The target is a tetratricopeptide repeat protein from Pseudomonadota.

Target sequence: MAELNDHTYEQITALCEQGDELADAERYAEAIERFWQAWDLLPEPQTEWEAATWILAAVGDTEFLRGSHEAARDALSHAMHCPDAIGNPFLHLRLGQAQFELGNFERAADELIRAYALGEEEMWAGEDPKYLDFLATVCEDIENHSRKH

Starting minibinder sequence: MTEEEKILEAIIALGSYIEEGDRAIYENEDDDDEDNDEEKEYIKFVALYYYLLILFKMGNLEEVIEILEELEQ

Predicted starting complex, target first:
């Protein structure tokens, strides 16, 4: 796995911390500007860095929180090409939620069942209950098809 | 090895195919002009795999065993 030099790593970390603080204050557009500034510091190919995953995850989470579901889906799908993203329960949760809001229910089902299987119950505690309600219907469909065969 | 450990190993063995298939899922998201029967079957397999993990975590081992036995047929 490739490693960033210390100076670039420190710059990216500082920008991501600023972005996180802005997002916590619900200043979403400003947060996303910081995350993209951090992204621009990645040497090409940008997707090969561990930091690429953190940055795209932060963009996707923030875009989701501000209701920009297409932008959230795009950032989180992009993150899935970066290190350690596939199998990360939180990334699957947010991508599944974005896909659900876009009406892409087959993709939502795939991401949400991964999130639930891989993650802890507490991850869902602050989330709209409609996503677990939807997942319950997904599980019922799986169960019904397995029993019929 | 306990019965639970044997069941979990069987589930994990099914999962050995998922890493390669997952790359194809995310690489092919832009190619949605046609139904892809192989991709649809893979997605169903992945859904079943994670459902088995959920059932296992809940302790519903009888259901896990029934599903695994049907897959071997």
């Amino acid at each position: 796995m490739a490693e960033l030099n210390d100076h670039t790593y420190e710059q990216i970390t500082a920008l991501c911390e600023q972005g996180d603080e802005l997002a916590d204050a619900e200043r979403y557009a400003e947060a996303i500007e910081r995350f993209w500034q951090a992204w621009d510091l990645l040497p090409e190919p940008q997707t090969e860095w561990e930091a690429a995953t953190w940055i795209l995850a932060a963009v996707g989470d923030t875009e989701f929180l501000r209701g920009s579901h297409e932008a959230a889906r795009d950032a989180l799908s992009h993150a899935m090409h970066c290190p350690d993203a596939i199998g990360n329960p939180f990334l699957h949760l947010r991508l599944g939620q974005a896909q659900f809001e876009l009406g892409n229910f087959e993709r939502a089902a795939d991401e949400l069942i991964r999130a639930y299987a891989l993650g802890e119950e507490e991850m869902w505690a602050g989330e709209d209950p409609k996503y677990l309600d939807f997942l319950a219907t997904v599980c019922e469909d799986i169960e019904n098809h397995s029993r019929k065969h | 090895m306990t019965e639970e450990e044997k069941i979990l190993e069987a589930i994990i063995a099914l999962g050995s195919y998922i890493e390669e298939g997952d790359r194809a899922i995310y690489e092919n998201e832009d190619d949605d002009d046609e139904d892809n029967d192989e991709e649809k079957e893979y997605i169903k397999f992945v859904a079943l795999y994670y459902y088995l993990l959920i059932l296992f975590k809940m302790g519903n081992l009888e259901e896990v065993i029934e599903i695994l036995e049907e897959l071997e047929q």

None of these binders has been made or assayed, so every structure and binding effect described here is computed rather than measured.

The first mutant has phenylalanine in place of the binder's Tyr51, valine in place of Ile54 and tyrosine in place of Glu70. In the prediction, this appears detrimental to binding. On the second helix, Phe51 still rests against the target's Cys139, Ile142 and Glu143, but has no hydroxyl to hydrogen-bond with Glu143. The shorter Val54 no longer reaches the target's Ile113, while Tyr70 only skims the surface. The binder's Lys57 also loses its hydrogen bond to the backbone of the target's Ala117. These losses may add up, and the starting design remains the reference, the best design so far.

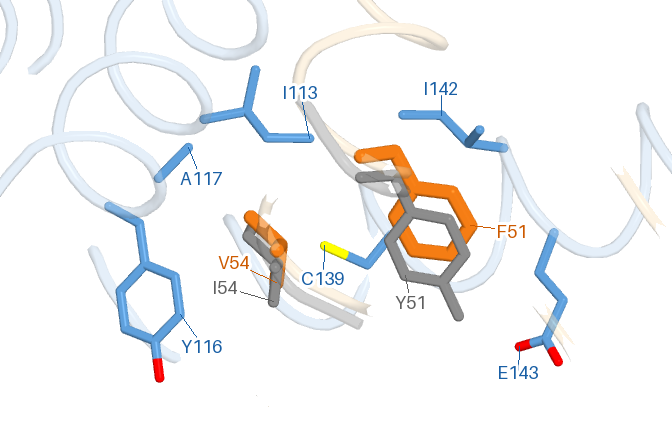
Phe51 and Val54 near the target's Ile113, Cys139, Ile142 and Glu143, with old side chains gray, new ones orange and target residues blue. Here and below, any dashes link polar atoms that lie close in one sampled model; the discussion ignores those that don't recur across predictions.

Next come leucine in place of Tyr50, tryptophan in place of Tyr51 and serine in place of Ile67. Predicted verdict: a large loss. In the reference, Tyr50 lies across the target's Ile113, Arg114, Ala117 and Leu118, a mostly nonpolar patch that suits a broad ring. The mutant cannot be placed reliably, so its contacts are unknown, but reshaping both neighboring tyrosines plausibly spoils the fit.

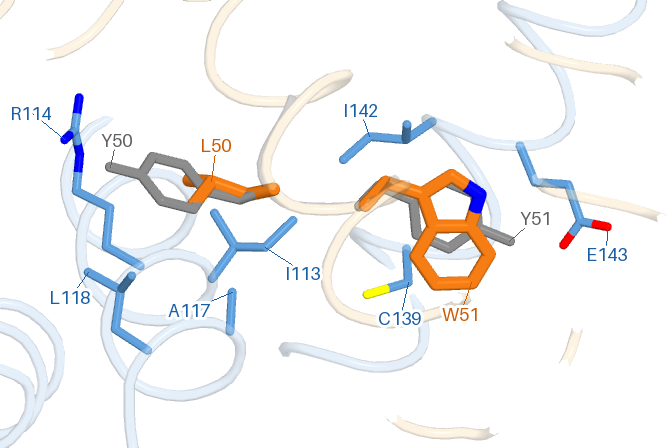
Leu50 and Trp51 with the target's Ile113, Arg114, Leu118 and Ile142.

Given phenylalanine in place of each of Tyr50, Tyr51 and Ile54, the mutant is expected to fall far short of the reference. No dependable binding arrangement emerges. Two hydroxyls are gone, and a rigid ring must fit where Ile54 meets the target's Ile113, Tyr116 and Ala117. Either change could matter, so keeping rings at the interface is apparently not enough.

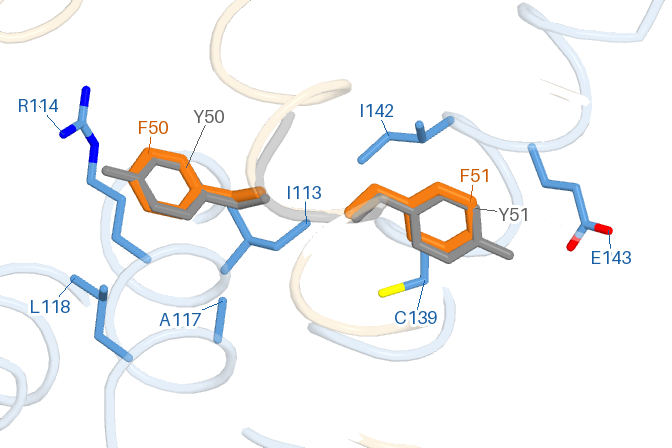
Phe50 and Phe51 with the target's Ile113, Ala117, Ile142 and Glu143.

Applied to the reference, phenylalanine in place of Val46, valine in place of Ile54 and asparagine in place of Ile67 strongly disfavor predicted binding. The position of the binder again becomes uncertain. Val46 sits at the fringe of the target's Asp110 and Arg114, where a bulky nonpolar ring might crowd the charged groups, although its effect is not separated from the others.

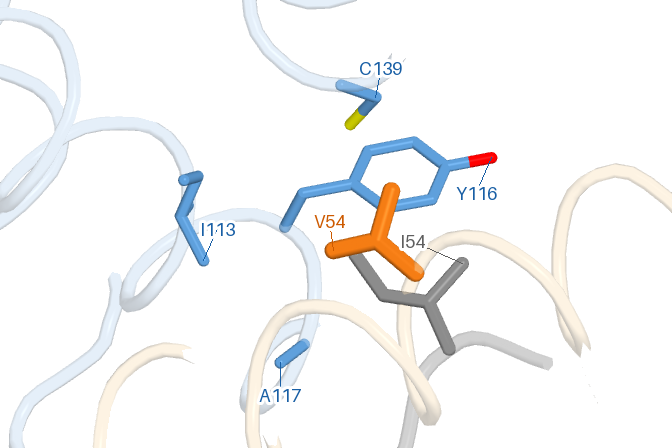
Val54 beside the target's Ile113, Tyr116 and Ala117.

If aspartate in place of Ile25, proline in place of Val46 and tryptophan in place of Tyr50 are tested together, they should come out behind the reference. Trp50 covers the same target residues as the tyrosine, whereas positions 25 and 46 lose their faint contacts near the target's Arg114. Proline lacks the backbone hydrogen that holds a helix together, so it may disturb the second helix.

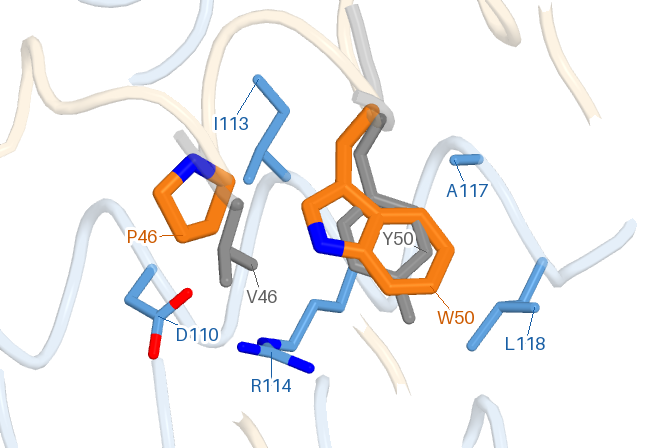
Trp50 and Pro46 near the target's Asp110, Ile113 and Arg114.

Valine in place of both Tyr50 and Leu53, with phenylalanine in place of Lys57, appears highly detrimental to modelled binding. No trustworthy complex is obtained. In the reference, all three positions meet the target's Ala117, and Lys57 hydrogen-bonds to the backbone there and at the target's Gly119. Valines offer less packing surface and phenylalanine cannot donate those bonds, which probably leaves this patch poorly held.

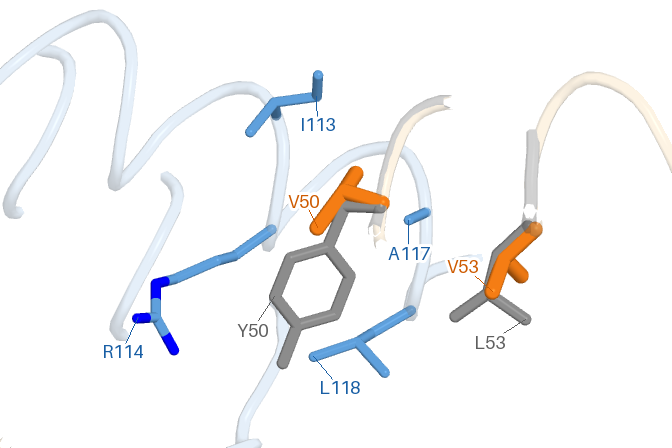
Val50 and Val53, laid onto the earlier design's pose, near the target's Ala117 and Leu118.

The next mutant has leucine in place of Glu3, serine in place of Val46 and threonine in place of Ala47. Predicted verdict: a gain. Ser46 hydrogen-bonds to the target's Asp110 and Arg114, which valine only brushed. Thr47 gives up alanine's contact with the target's Ile142, but packs against Ile113 and bonds to Asp110 through both side chain and backbone. Nearby, the binder's Glu39 forms a salt bridge with the target's Arg107, and its Ile43 settles against Arg107 and Asp110. Leu3 makes no lasting contact, and Lys57 loses its bond to the target's Gly119.

Small hydroxyl side chains can partner charged groups without crowding them, which likely explains the gain, though neither is tested alone. All three replacements pass into the new reference.

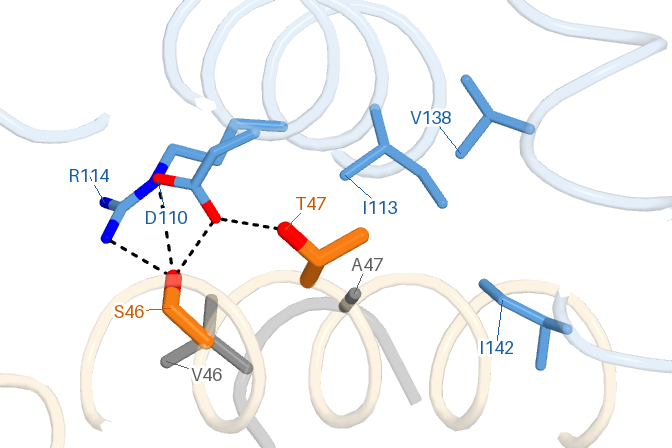
Thr47 and Ser46 facing the target's Asp110, Ile113 and Arg114.

Given glutamine in place of Tyr50 and aspartate in place of both Glu63 and Glu70, the mutant is expected to fall short of this reference. Gln50 keeps the target's Ile113 and Arg114 but lets go of Ala117 and Leu118. On the third helix, Asp63 stops packing against the target's Glu143 yet keeps a like charge beside it. Asp70 gains a hydrogen bond to the target's Ser146, seemingly too little to repay the lost packing.

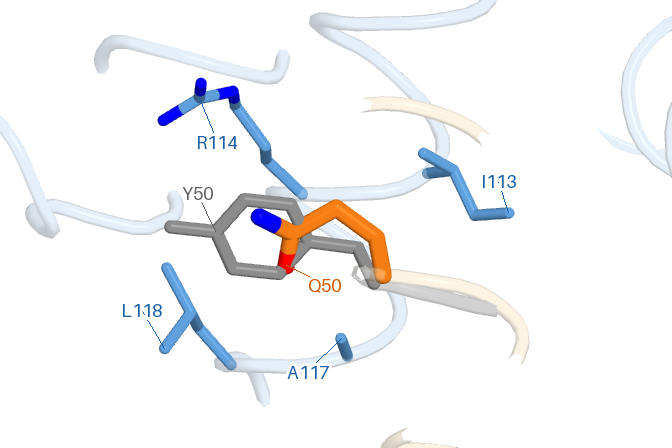
Gln50 with the target's Ile113, Arg114, Ala117 and Leu118.

Applied to the reference, glutamate in place of Asp32, arginine in place of Tyr51 and lysine in place of Ile54 heavily disfavor binding in the model. Arg51 loses the target's Ile142 and Glu143, forming no salt bridge despite its charge, and Lys54 loses the target's Ile113. Glu32, in a loop, makes no stable contact. Bringing two charges onto largely nonpolar surface is a probable cost.

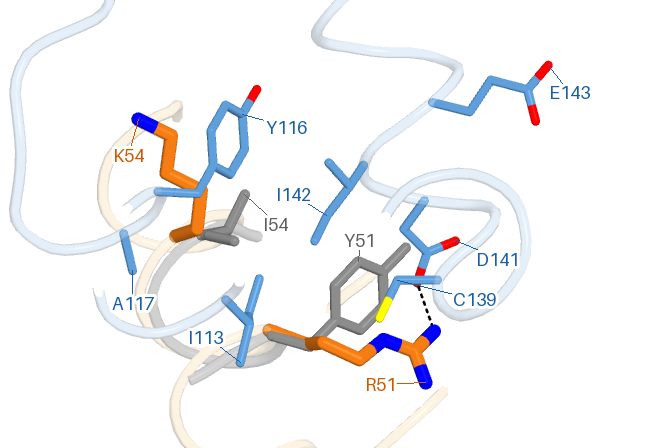
Arg51 and Lys54 near the target's Ile113, Tyr116, Ile142 and Glu143.

If alanine in place of Gly21, leucine in place of Met58 and lysine in place of Glu63 are tested, they should come out ahead of the reference. Lys63 packs against the target's Glu143 as the glutamate did, but removes the pairing of negative charges, although it now lies near the target's positive Arg147. The binder's Tyr26 also picks up contact with the target's Arg114. Ala21 and Leu58 have no steady contacts, though alanine generally stabilizes a helix better than glycine. Charge relief and a firmer helix may both contribute, and this mutant becomes the reference.

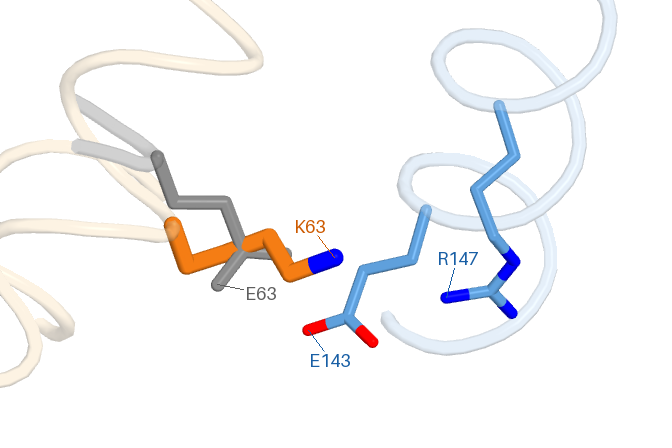
Lys63 with the target's Glu143 and Arg147.

Asparagine in place of Thr2, isoleucine in place of Tyr51 and methionine in place of Leu52 appear detrimental to predicted binding. Ile51 holds on to the target's Ile113 and Ile142 but loses Cys139 and Glu143, hydrogen bond included. The binder's Thr47 also slips off the target's Ile113. Since the other two replacements stay clear of the target, the shorter, branched side chain at 51 is the likeliest cause.

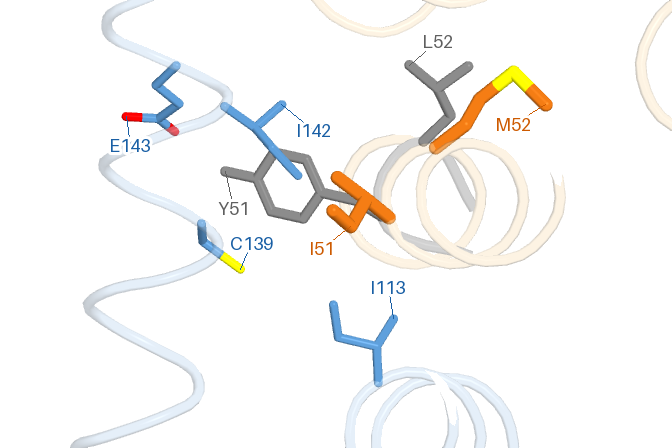
Ile51 and Met52 with the target's Ile113, Cys139, Ile142 and Glu143.

Now take histidine in place of both Glu27 and Leu55, with tyrosine in place of Ser46. Predicted verdict: a large loss. The model finds no convincing placement. Tyrosine keeps a hydroxyl but carries it at the end of a large ring, probably too far out to reproduce serine's bonds to the target's Asp110 and Arg114. The histidines replace residues with little or no target contact, but could affect the fold.

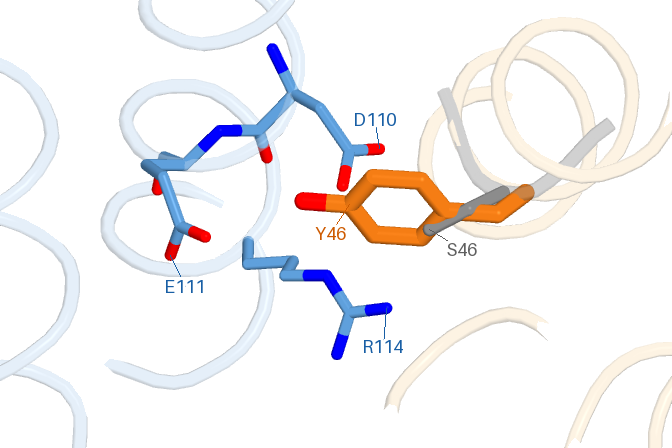
Tyr46, laid onto the earlier design's pose, near the target's Asp110 and Arg114.

Given glutamate in place of Ala13, glutamine in place of Ile18 and leucine in place of Ile43, the mutant is expected to roughly equal the reference. Leu43 keeps the target's Asp110 while losing Arg107, Gln18 just grazes the target's Arg114, and Glu13 makes no lasting contact. Position 43 seems to tolerate a similarly sized nonpolar side chain. With no clear gain, the reference stays.

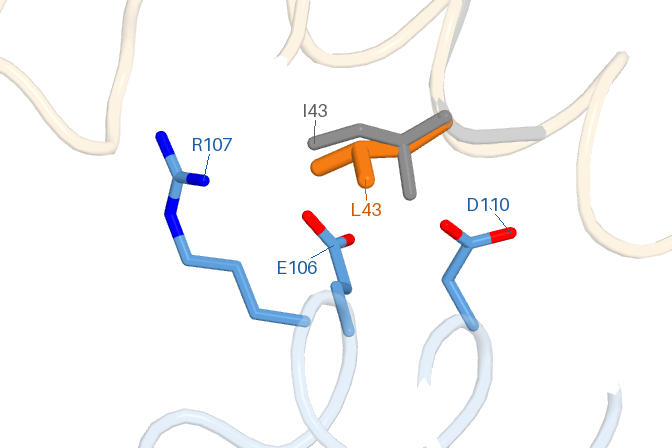
Leu43 near the target's Glu106, Arg107 and Asp110.

Applied to the reference, serine in place of Asp22, glutamine in place of Tyr26 and valine in place of Ile43 sharply disfavor computed binding. On the first helix, Asp22 supplies a salt bridge to the target's Arg114. Tyr26 packs against the target's Met80, Ile86, Glu111 and Arg114, and hydrogen-bonds to Glu111 and, through backbone, to His81. The mutant keeps only a faint touch on His81 from these, while Val43 loses the target's Arg107. New hydrogen bonds from the binder's Tyr42 and Tyr50 to the target's Arg114 do not compensate, suggesting that the first helix is an important anchor.

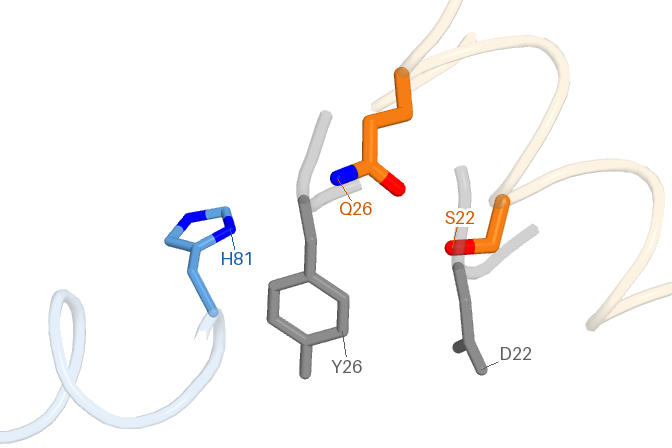
Gln26 and Ser22 with the target's His81, the old binder laid onto the new pose.

If alanine in place of Glu27, phenylalanine in place of Ile67 and tryptophan in place of Gln73 are tested, they should come out about level with the reference. Phe67 packs against the target's Ile142, Glu143 and Ser146, a region isoleucine hardly reached. Ala27 remains marginal and Trp73 does not engage. The contacts do not explain why the extra packing brings no benefit, and the mutant is set aside.

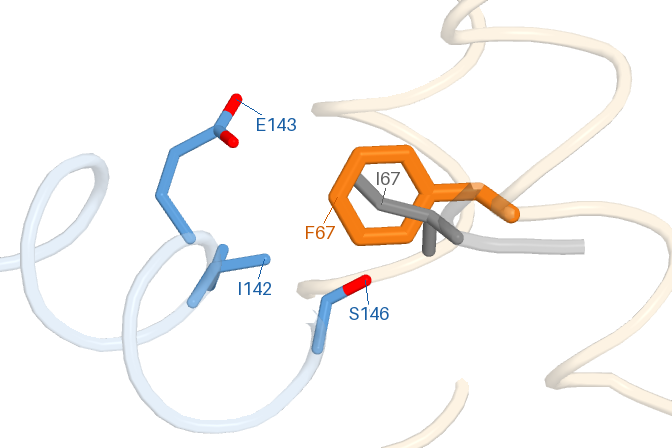
Phe67 beside the target's Ile142, Glu143 and Ser146.

Leucine in place of Glu27, methionine in place of Leu48 and valine in place of Ile54 appear inconsequential for predicted binding. Leu27 now rests on the target's His81, Met48 preserves contact with the target's Ile142, and Val54 again misses the target's Ile113. Small changes may cancel, so valine at 54 need not be what hurt the earlier mutants carrying it. The reference is unchanged.

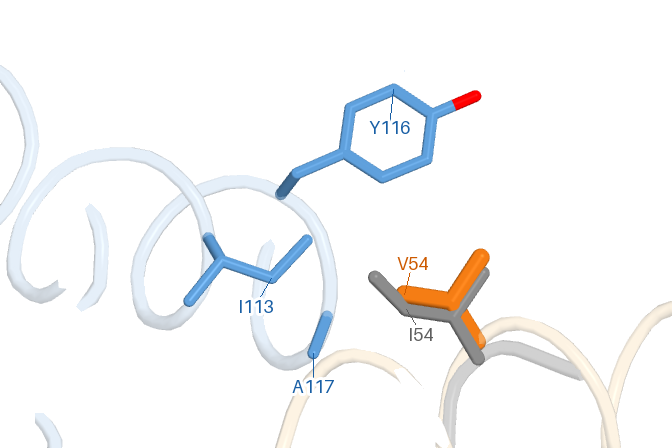
Val54 with the target's Ile113, Tyr116 and Ala117.

Another mutant has leucine in place of Ile43, lysine in place of Tyr51 and alanine in place of Val64. Predicted verdict: about neutral. Of the tyrosine's target partners, Lys51 retains only Ile113, and Ala64 makes no steady contact. However, the binder's Leu43, Ile54, Leu55 and Leu58 gain packing on the target's Glu106, Ile142, Asp141 and His145, respectively. These contacts may offset the loss, so Tyr51 and its hydrogen bond are not indispensable in every setting. The reference is kept.

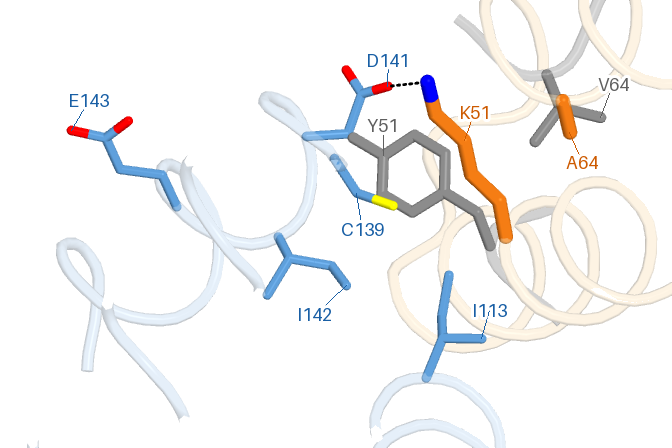
Lys51 and Ala64 near the target's Ile113, Asp141, Ile142 and Glu143.

Given aspartate in place of Glu39, phenylalanine in place of Lys40 and tryptophan in place of Tyr51, the mutant is expected to fall well short of the reference. The binder shifts, leaving Trp51 on only the target's Cys139 and Phe40 still peripheral. The shorter Asp39 loses the salt bridge to the target's Arg107, and the binder's Ile43 and Ser46 both release the target's Asp110. The binder's Glu29 takes over the salt bridge and some new packing forms, but the shift appears to cost more than it returns.

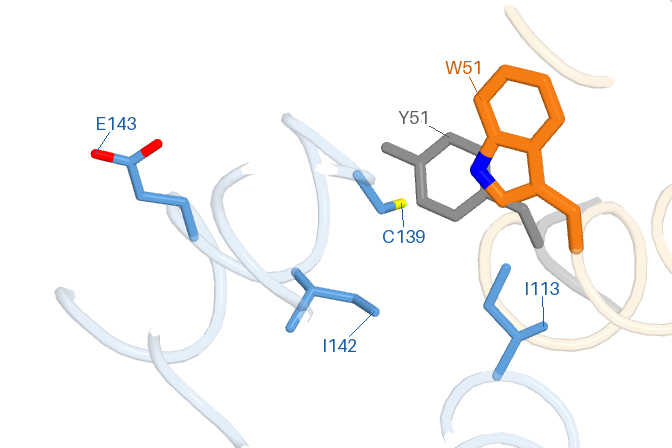
Trp51 with the target's Ile113, Cys139, Ile142 and Glu143.

Applied to the reference, asparagine in place of Ser46, isoleucine in place of Glu66 and lysine in place of Glu70 strongly disfavor predicted binding. Asn46 fails to hydrogen-bond with the target's Asp110 and Arg114, and the binder's Glu39 loses its salt bridge. Ile66 and Lys70 meet the target's Ser146 much as their predecessors did. This points to position 46, where size and geometry seem to matter as well as polarity.

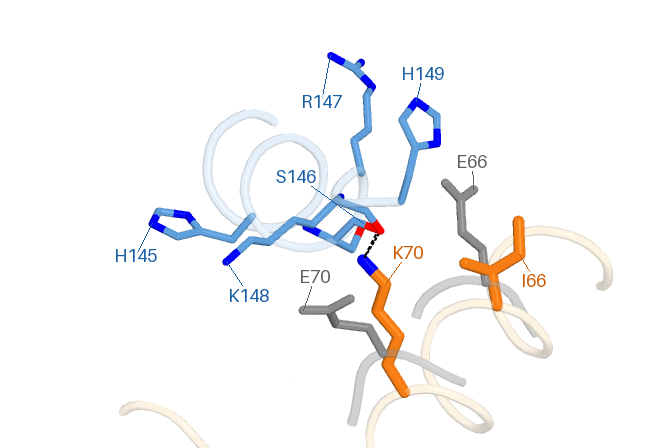
Lys70 and Ile66 near the target's His145, Ser146 and Arg147.

The best design overall is the standing reference, with Leu3, Ala21, Ser46, Thr47, Leu58 and Lys63. It is predicted to bind better than the starting design, with a confidently modelled interface.

Final sequence: MTLEEKILEAIIALGSYIEEADRAIYENEDDDDEDNDEEKEYIKFSTLYYYLLILFKLGNLEKVIEILEELEQ

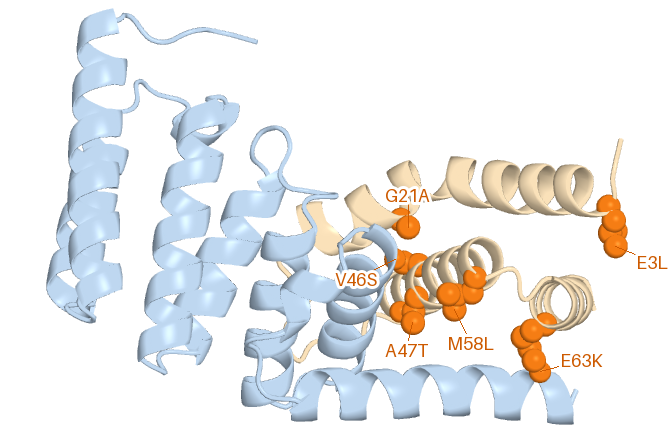
The final complex, with the target pale blue, the binder pale orange and side chains that differ from the start as orange spheres.

For this target, the predictions favor a binder whose second helix combines a polar stretch with a nonpolar one. The polar stretch is best served by small hydroxyl side chains, Ser46 and Thr47, at the target's Asp110 and Arg114, supported by Glu39 reaching the target's Arg107 and isoleucine or leucine at 43. The nonpolar stretch favors tyrosine at 50 and a medium aliphatic residue at 54 over the target's surface from Ile113 to Leu118, with Lys57 bonding to the backbone at its edge. Tyrosine is the best-supported choice at 51, against the target's Ile142 and Glu143, although lysine is tolerated in one combination.

On the first helix, the predictions favor keeping Asp22 for the target's Arg114 and Tyr26 for its Met80, Ile86 and Glu111. On the third, they favor lysine over an acid at 63, beside the target's Glu143. They argue against bulky residues or proline at 46, smaller side chains at 50, tryptophan at 51 and paired positive charges at 51 and 54. Because every mutant combines several replacements, these preferences are inferences about individual positions.